Antibody Fv designs against a GIY-YIG nuclease family protein

The target is a GIY-YIG nuclease family protein from unclassified Nitrospirota, possibly a single domain of it.

Target sequence (residues cited without a prefix): MSGPYNLKYIHLFVTEVSPGGYILSRNGRMADRVGRADHNLADDLHREAAQGKYRYFWFEYTPSAAAAYGLECAWYHRYHPTDNPEHPSGPLGTESACPVKGCQVVTVLQPRG

Starting Fv (heavy chain H: and light chain L:, each numbered sequentially): VH: EVQLEQSGAELMKPGASVKISCKATGYTFKNYFIEWIKQRPGHSLEWIGEIIPGAGTAYYNEKVKGKVTFTADASSNTAYMQLSSLTSEDSAVYYCAREGRRGTYWGQGTTLTVSS VL: DIELTQSPATLSVTPGDSVSLSCRASQSIGKMFHWYQQKSHESPRLLIKYATTLVSGIPSRFSGSGSGTDFTLSINSVETEDFGVYFCQQISSDEPTFGGGTKLDIK

Computed backbone of the complex, before any changes:
């Protein structure tokens, strides 16, 4: 896990087009929000920055969207971030189970409506 | 191309207030912090603070507490810095800036002169 | 606050000379450090990011070195367009700070 970094410096630190997980913070010490990118971590971090709620981030690249979901879940359960009221949902178009032991959350394909 | 275009030079009297603008083009305005930097004649650069335009959240250098206010207007892609209770110490060139992949994009600067 | 001390304050050189500019931080900042050039009546221009990475479009005669507290900007064979003031900046703390500058003058 790399960080903490100021969100104004995403381009300085997130140089690879890759899936990954991220942690957002107001003070650079507490995990206020966790998330993931299924395709390009920098893009998702810029969208988070635009909300204006956070000043700092940590990140970790993953080899796939599935691995990013696993990392997001692990951080959700470990840090209990106040700004994540609900358990993370897996990548769309896949069936994904939370890999954390004792958690029963499963994300499934949503039928079109 | 990313461009930051600042408002023109200001000549002000002590005690007045002034508002300097920074209009952004060539990128998604709300996605990037706007920083403000002060440079007095013959002095170094001084970071004044930054604003997150999407939400209007601002962070200030402790030395400018109560002196400056940052705002942003997403409809016009324009950031603003207001300075109050002007003194001769506020006479400087003021820059807005945005961090980017190829370095920092700077506005052209706005010269503020406060006659003492 | 993290203070940056630049030395020397002024360097007078002839085009073709090679020079080194020093910047020292009051505490360790790793590589969270930039070098800027500012010519008369212009906005600052970023030369070196993250202590050692040359910015795209900056001539290869510029280089940066150092980590922690001691940083150096080197200019190999100064050209006439290089005259101006050079500033260092730390980005380790919430409130970035700049050094006092080194003026590079023609001899």
């Amino acid at each position: 896990m790399s960080g903490p970094y100021n969100l104004k410096y995403i381009h300085l630190f997130v140089t690879e087009v890759s899936p990954g997980g991220y942690i957002l913070s107001r003070n650079g010490r507490m995990a206020d929000r966790v998330g993931r990118a299924d395709h390009n971590l920098a893009d998702d971090l810029h969208r988070e920055a635009a909300q204006g709620k956070y000043r700092y981030f940590w990140f970790e690249y993953t080899p796939s969207a599935a691995a990013a979901y696993g990392l997001e879940c692990a951080w959700y359960h470990r840090y209990h971030p106040t700004d994540n009221p609900e358990h993370p949902s897996g990548p769309l178009g896949t069936e994904s189970a939370c890999p954390v032991k004792g958690c029963q959350v499963v994300t499934v394909l949503q039928p079109r409506g | 191309e990313v461009q930051l275009e600042q408002s023109g030079a200001e000549l002000m009297k002590p005690g007045a207030s002034v508002k300097i603008s920074c209009k952004a083009t060539g990128y998604t305005f709300k996605n990037y912090f706007i920083e403000w930097i002060k440079q007095r004649p013959g002095h170094s650069l001084e970071w004044i603070g930054e604003i997150i335009p999407g939400a209007g959240t601002a962070y200030y250098n402790e030395k400018v507490k109560g002196k400056v206010t940052f705002t942003a207007d997403a409809s016009s892609n324009t950031a603003y810095m207001q300075l109050s209770s002007l003194t001769s110490e506020d006479s400087a060139v003021y820059y807005c800036a945005r961090e980017g992949r190829r370095g920092t994009y700077w506005g052209q600067g706005t010269t503020l002169t406060v006659s003492s | 606050d993290i203070e940056l001390t630049q030395s020397p304050a002024t360097l007078s050189v002839t085009p073709g000379d090679s020079v080194s500019l020093s910047c020292r931080a009051s505490q360790s900042i790793g590589k969270m450090f930039h070098w800027y050039q500012q010519k008369s009546h212009e906005s600052p221009r970023l030369l070196i990011k993250y202590a050692t990475t040359l910015v795209s479009g900056i001539p290869s005669r510029f280089s940066g070195s150092g980590s922690g507290t001691d940083f150096t900007l080197s200019i190999n064979s100064v050209e006439t367009e290089d005259f101006g003031v050079y500033f260092c900046q730390q980005i380790s703390s919430d409130e970035p700070t700049f050094g006092g500058g080194t003026k590079l003058d023609i001899k």

All structures and effects on binding are computed rather than measured, with each design judged by a model's score for its interface.

1. H:E99P + L:P96Q ranks lower than the starting Fv, which remains the working design. In CDR-H3, H:E99 lies against K8 and Y9, whereas proline only grazes them and carries no charge to complement the lysine. The new CDR-L3 glutamine hydrogen-bonds to Y9, and H11 trades a hydrogen bond with H:Y32 for one with the H:G100 backbone. These new bonds apparently do not cover the losses.

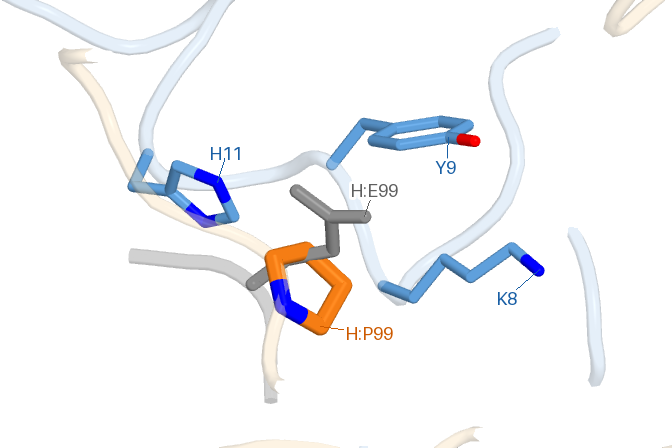
H:E99P beside K8, Y9 and H11, with the old side chain in gray, the new one in orange and target residues in blue. These views use one predicted model apiece and draw its polar contacts as dashes; the text counts only contacts that most of the models share.

2. H:E99D + L:I91S scores far below the working design. The model cannot place this Fv reliably, so its contacts are unknown. Both original side chains rest against Y9, and both replacements are shorter. Withdrawing two supports from one aromatic ring is a plausible cause.

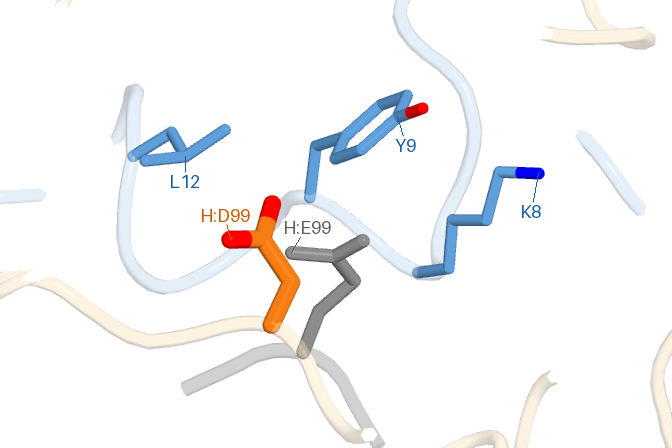
H:E99D with target residues K8, Y9 and L12.

3. H:F33T + H:T57G is greatly inferior by the score. No dependable binding geometry emerges. The swaps remove a CDR-H1 ring that covers L7 and K8, and a CDR-H2 hydroxyl that hydrogen-bonds to the G52 backbone. Either loss could matter, since threonine offers little of the ring's surface and glycine has no side chain.

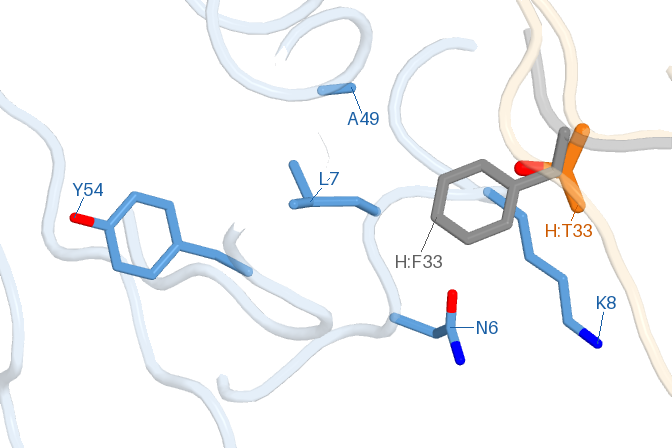
H:F33T near target residues L7, K8 and A49.

4. H:F33I + H:I52K also ranks much lower. Again the placement is uncertain. Isoleucine keeps H:33 hydrophobic but lacks a flat face to lay over L7 and K8. In CDR-H2, lysine puts a charge where H:I52 makes a close nonpolar contact with G52, which may be costly in itself.

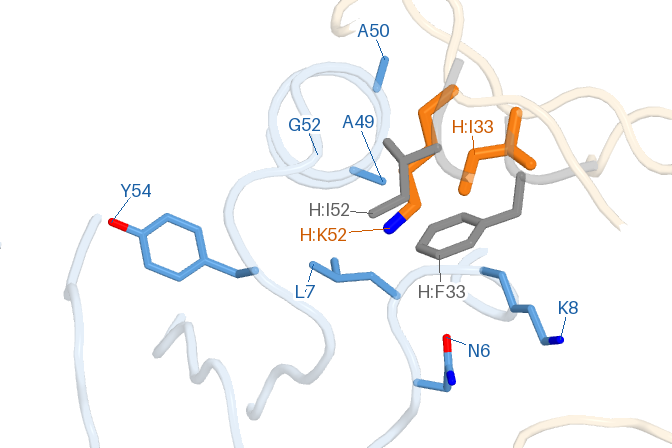
H:F33I + H:I52K among target residues L7, K8, A50 and G52.

5. H:N31Y + H:F33Y scores above the starting Fv and becomes the working design. In CDR-H1, H:N31 only skims the helix bearing H46, while tyrosine settles against H46, R47 and A50. H:Y33 keeps the contacts with L7 and K8. Nearby, H:A55 gains a backbone hydrogen bond with A50, and L:D94 adds contacts with N6 and Y56, although H:Y32 and H:R101 loosen from H11. The broader coverage of the helix seems the likeliest source of the gain.

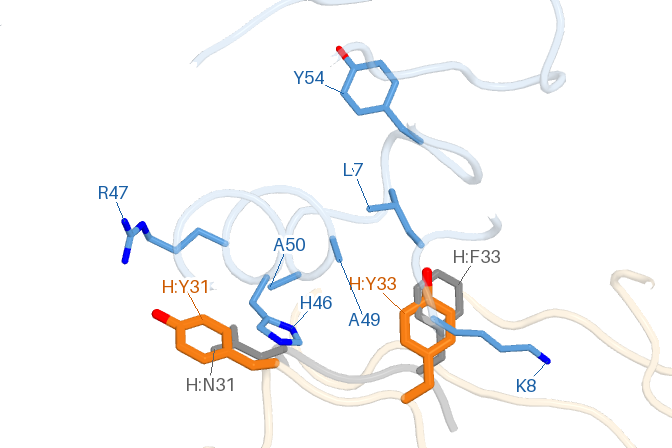
H:N31Y + H:F33Y with target residues L7, K8, H46, R47 and A50.

6. H:G54I + L:M32F ranks lower than the new working design. Isoleucine in CDR-H2 reaches A50, which glycine scarcely meets, and the CDR-L1 phenylalanine touches F13 just as methionine does. However, H:Y31 leaves R47, and the backbone bond between H:A55 and A50 disappears. Added bulk may displace the loops from the helix, so that one new contact costs two existing ones.

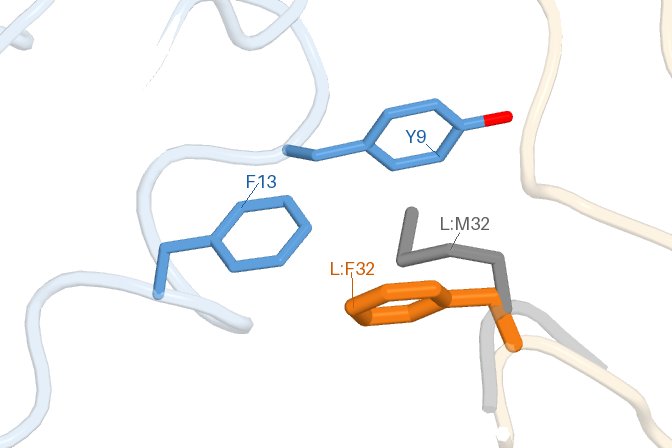
L:M32F beside target residues Y9 and F13.

7. With H:Y31S + H:Y33F, the design scores below the working one. Serine is too small to span H46, R47 and A50, and the H:A55 bond to A50 is again lost. Phenylalanine still covers L7 and K8. The contacts thus suggest that the size of H:31 matters more than the hydroxyl at H:33.

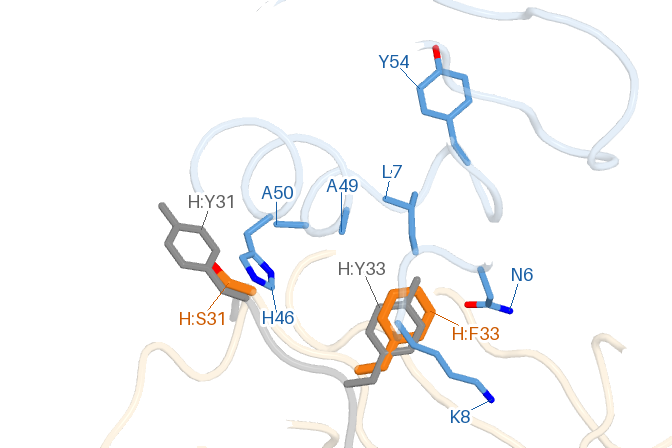
H:Y31S + H:Y33F near target residues L7, K8, H46 and A50.

8. H:I52L + H:T57V is inferior by the score. Leucine meets A50, as isoleucine does in the working design. Valine matches threonine in shape and stays against G52, but has no hydroxyl to bond with its backbone. That missing bond is a reasonable explanation, though H:Y33 also slips off L7, and the altered branching at H:52 may contribute.

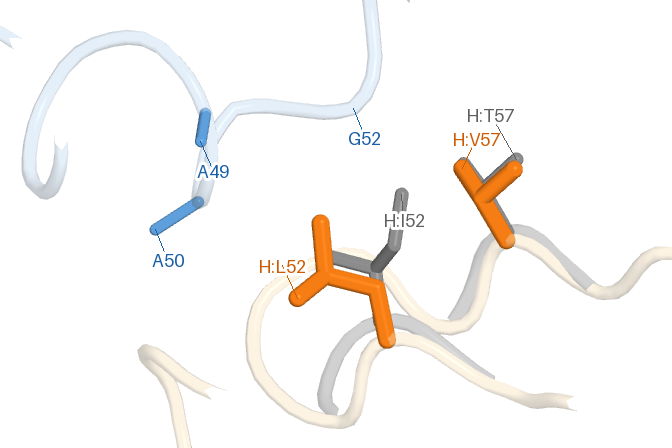
H:I52L + H:T57V facing target residues A49, A50 and G52.

9. H:E99S + H:G100S ranks about level with the working design and is not kept. Serine at H:99 gives up the glutamate's contact with Y9, and both serines merely brush H11. H:E35 loses its salt bridge to K8, while H:R101 returns to H11. The contacts do not fully explain why these losses cost so little, but the glutamate is evidently replaceable in this setting.

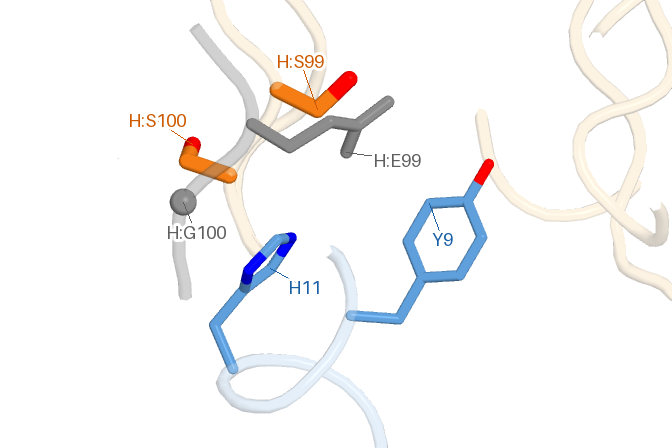
H:E99S + H:G100S next to target residues Y9 and H11.

10. H:I52V + L:Y50Q is superior by the score and is carried forward. Valine, one carbon smaller than isoleucine, touches both A50 and G52, suggesting a snugger fit where the target's helix ends. In CDR-L2, glutamine exchanges the tyrosine's contact with F13 for contact with L12 and a hydrogen bond to its backbone. Either swap could account for the gain.

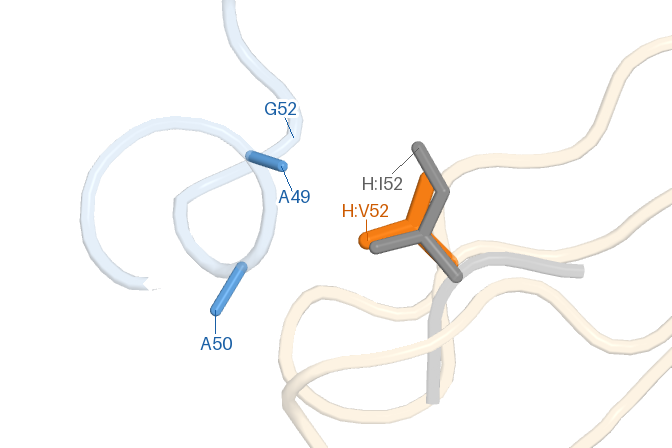
H:I52V beside target residues A49, A50 and G52.

11. H:Y59K + L:I91V falls far below the working design. In CDR-H2, H:Y59 lies along R55, and lysine in its place brings two positive charges together. Valine in CDR-L3 still reaches Y9. The H:T57 bond to G52 is lost, as are the contacts of H:Y33 with L7 and L:D94 with Y56. Repulsion probably unsettles this side of the interface, although the smaller L:91 may share the blame.

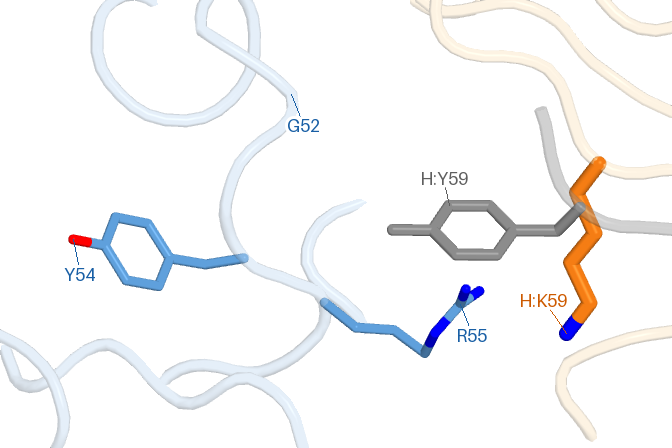
H:Y59K with target residues G52, Y54 and R55.

12. H:Y33F + H:A55S scores essentially the same, and the working design stands. Both rings cover L7 and K8, further evidence that the tyrosine hydroxyl adds little. Serine in CDR-H2 keeps the alanine's contact with Q51 and forms a backbone hydrogen bond with A50, without a net predicted benefit.

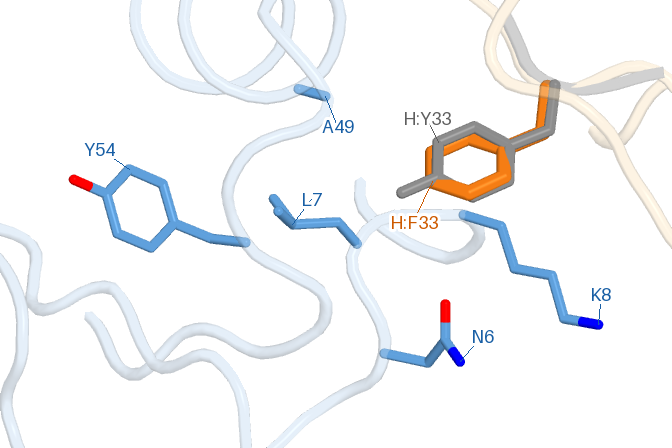
H:Y33F near target residues L7, K8 and A49.

13. H:Y33W + L:H34N ranks higher and takes over as the working design. Tryptophan retains L7 and K8, extends to A49 and R55, and hydrogen-bonds to the A49 backbone, a role suited to its indole NH. H:E35 and H:E99 close in on K8, and H:E99 also reaches I10. In CDR-L1, histidine's faint contact with L12 gives way to no lasting contact. The larger ring is the more obvious contributor, though an indirect effect of L:N34 cannot be excluded.

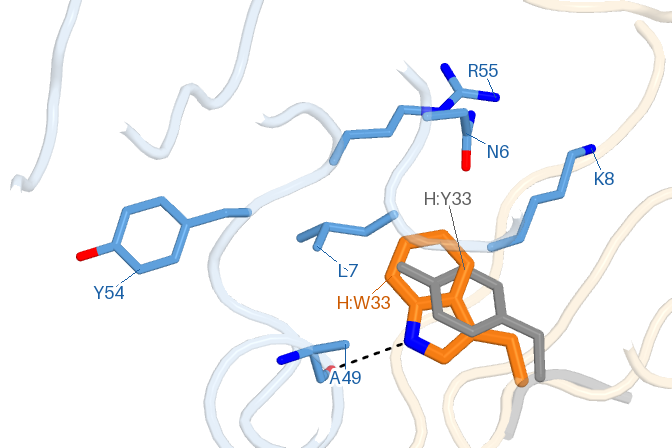
H:Y33W among target residues L7, K8, A49 and R55.

14. H:K30R + H:V52D is much inferior by the score. The model finds no trustworthy arrangement of the complex. H:K30 in CDR-H1 hardly reaches A50, and arginine preserves its charge. H:V52 sits directly against A50 and G52, where a carboxylate would have to shed water without a positive partner, so aspartate is the stronger suspect.

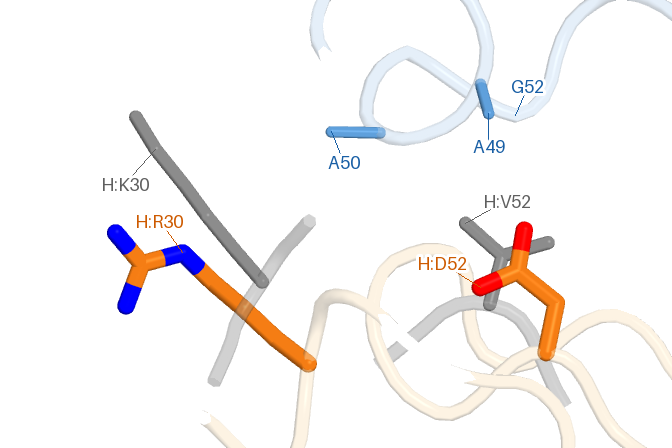
H:K30R + H:V52D near target residues A49, A50 and G52.

15. L:M32F + L:P96I ranks below the working design. Phenylalanine meets the same Y5 and F13 as methionine, and isoleucine in CDR-L3 makes firmer contact with K8 than proline does. New polar links form to H46, R55 and K8, but H:E99 loses I10 and its hydrogen bonds to H46 and the H11 backbone. Bulkier light-chain residues may shift the target against CDR-H3, though the contacts give no clear verdict.

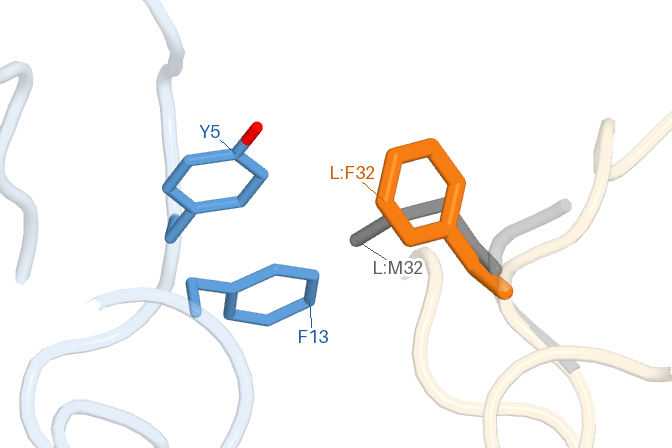
L:M32F beside target residues Y5 and F13.

16. For H:W33Y + H:E99P, the score is lower than that of the working design. Tyrosine keeps L7 and K8 but surrenders A49 and R55. The glutamate touches K8 through H11 and hydrogen-bonds to H46 and the H11 backbone, whereas proline makes only glancing contacts. H:Y32 and H:R101 also lose their grip on H11. Both swaps thin the middle of the interface, and both probably contribute.

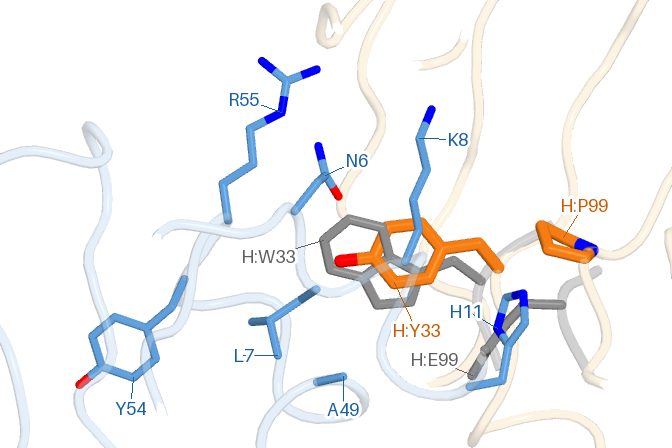
H:W33Y + H:E99P with target residues L7, K8, H11, A49 and R55.

17. H:Y59D + L:Q50F is inferior by the score. Aspartate forms a salt bridge with R55, as does H:E50, but L:D94 loses its own and H:T57 releases G52. The new acid may largely displace an existing partner of the arginine. Phenylalanine touches both L12 and F13, where glutamine in the current working design meets only F13, yet the extra contact does not offset the losses.

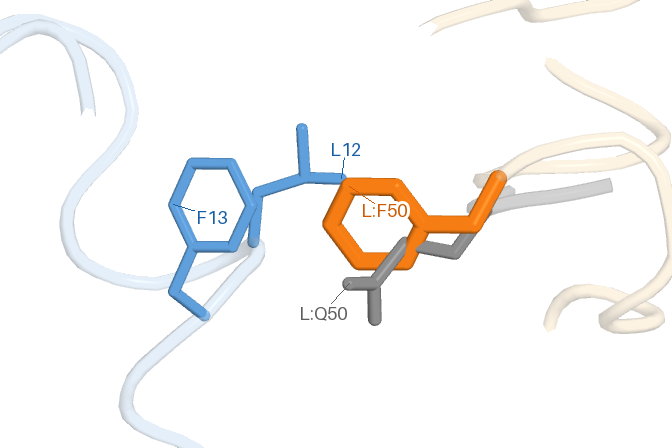
L:Q50F next to target residues L12 and F13.

18. H:Y31L + L:K49R ranks about even with the working design and is not adopted. Leucine holds R47 but lets go of H46 and A50. Arginine, in the light-chain framework, keeps the lysine's contact with L12 and adds a hydrogen bond to its backbone. A loss and a gain may cancel, or both may be small.

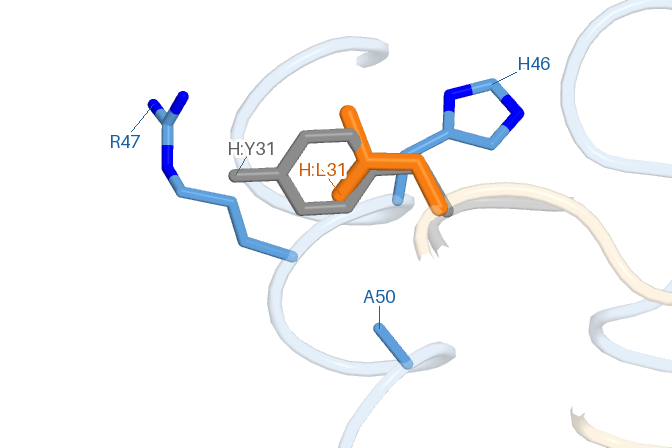
H:Y31L with target residues H46, R47 and A50.

The best overall is design 13, which carries H:N31Y + H:F33W + H:I52V + L:H34N + L:Y50Q. It ranks far higher than the starting Fv, and its interface is predicted with confidence.

Final sequence: VH: EVQLEQSGAELMKPGASVKISCKATGYTFKYYWIEWIKQRPGHSLEWIGEIVPGAGTAYYNEKVKGKVTFTADASSNTAYMQLSSLTSEDSAVYYCAREGRRGTYWGQGTTLTVSS VL: DIELTQSPATLSVTPGDSVSLSCRASQSIGKMFNWYQQKSHESPRLLIKQATTLVSGIPSRFSGSGSGTDFTLSINSVETEDFGVYFCQQISSDEPTFGGGTKLDIK

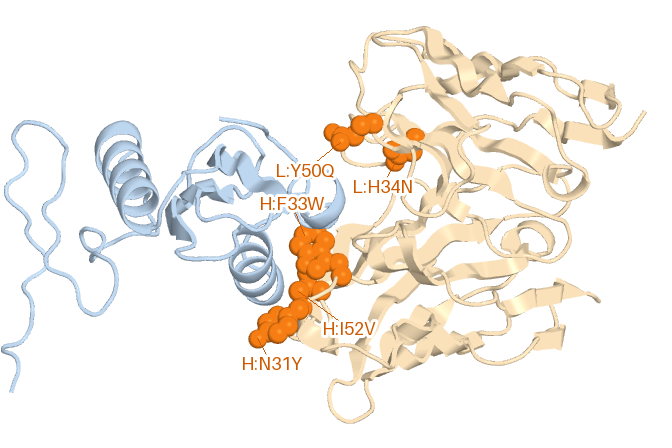
The whole final complex, with the target in pale blue, the binder in pale orange and side chains that differ from the start as orange spheres.

The predictions favor a binder that joins the target's L7–F13 stretch to its H46–Y56 region. At the center, they favor an aromatic H:33 over L7 and K8, preferably tryptophan, which also reaches A49 and R55. The acids H:E35 and H:E50 pair with K8. H:E99 supplies polar contacts to H11 and H46, though a serine pair at H:99 and H:100 is tolerated in an earlier background.

Along the helix, the predictions favor a large side chain at H:31, a compact nonpolar one at H:52, and a hydroxyl at H:57 for the G52 backbone. R55 is well served by the H:Y59 ring and the L:D94 carboxylate. The light chain completes the site with L:I91 against Y9, L:M32 against Y5 and F13, and L:K49 and L:Q50 beside L12 and F13.

Because all swaps come in pairs, the cautions are inferences. The predictions disfavor nonaromatic residues at H:33, charge at H:52, a positive residue facing R55, proline at H:99, smaller side chains at L:91 and phenylalanine at L:32. A new contact is of little predicted value when it displaces those already in place.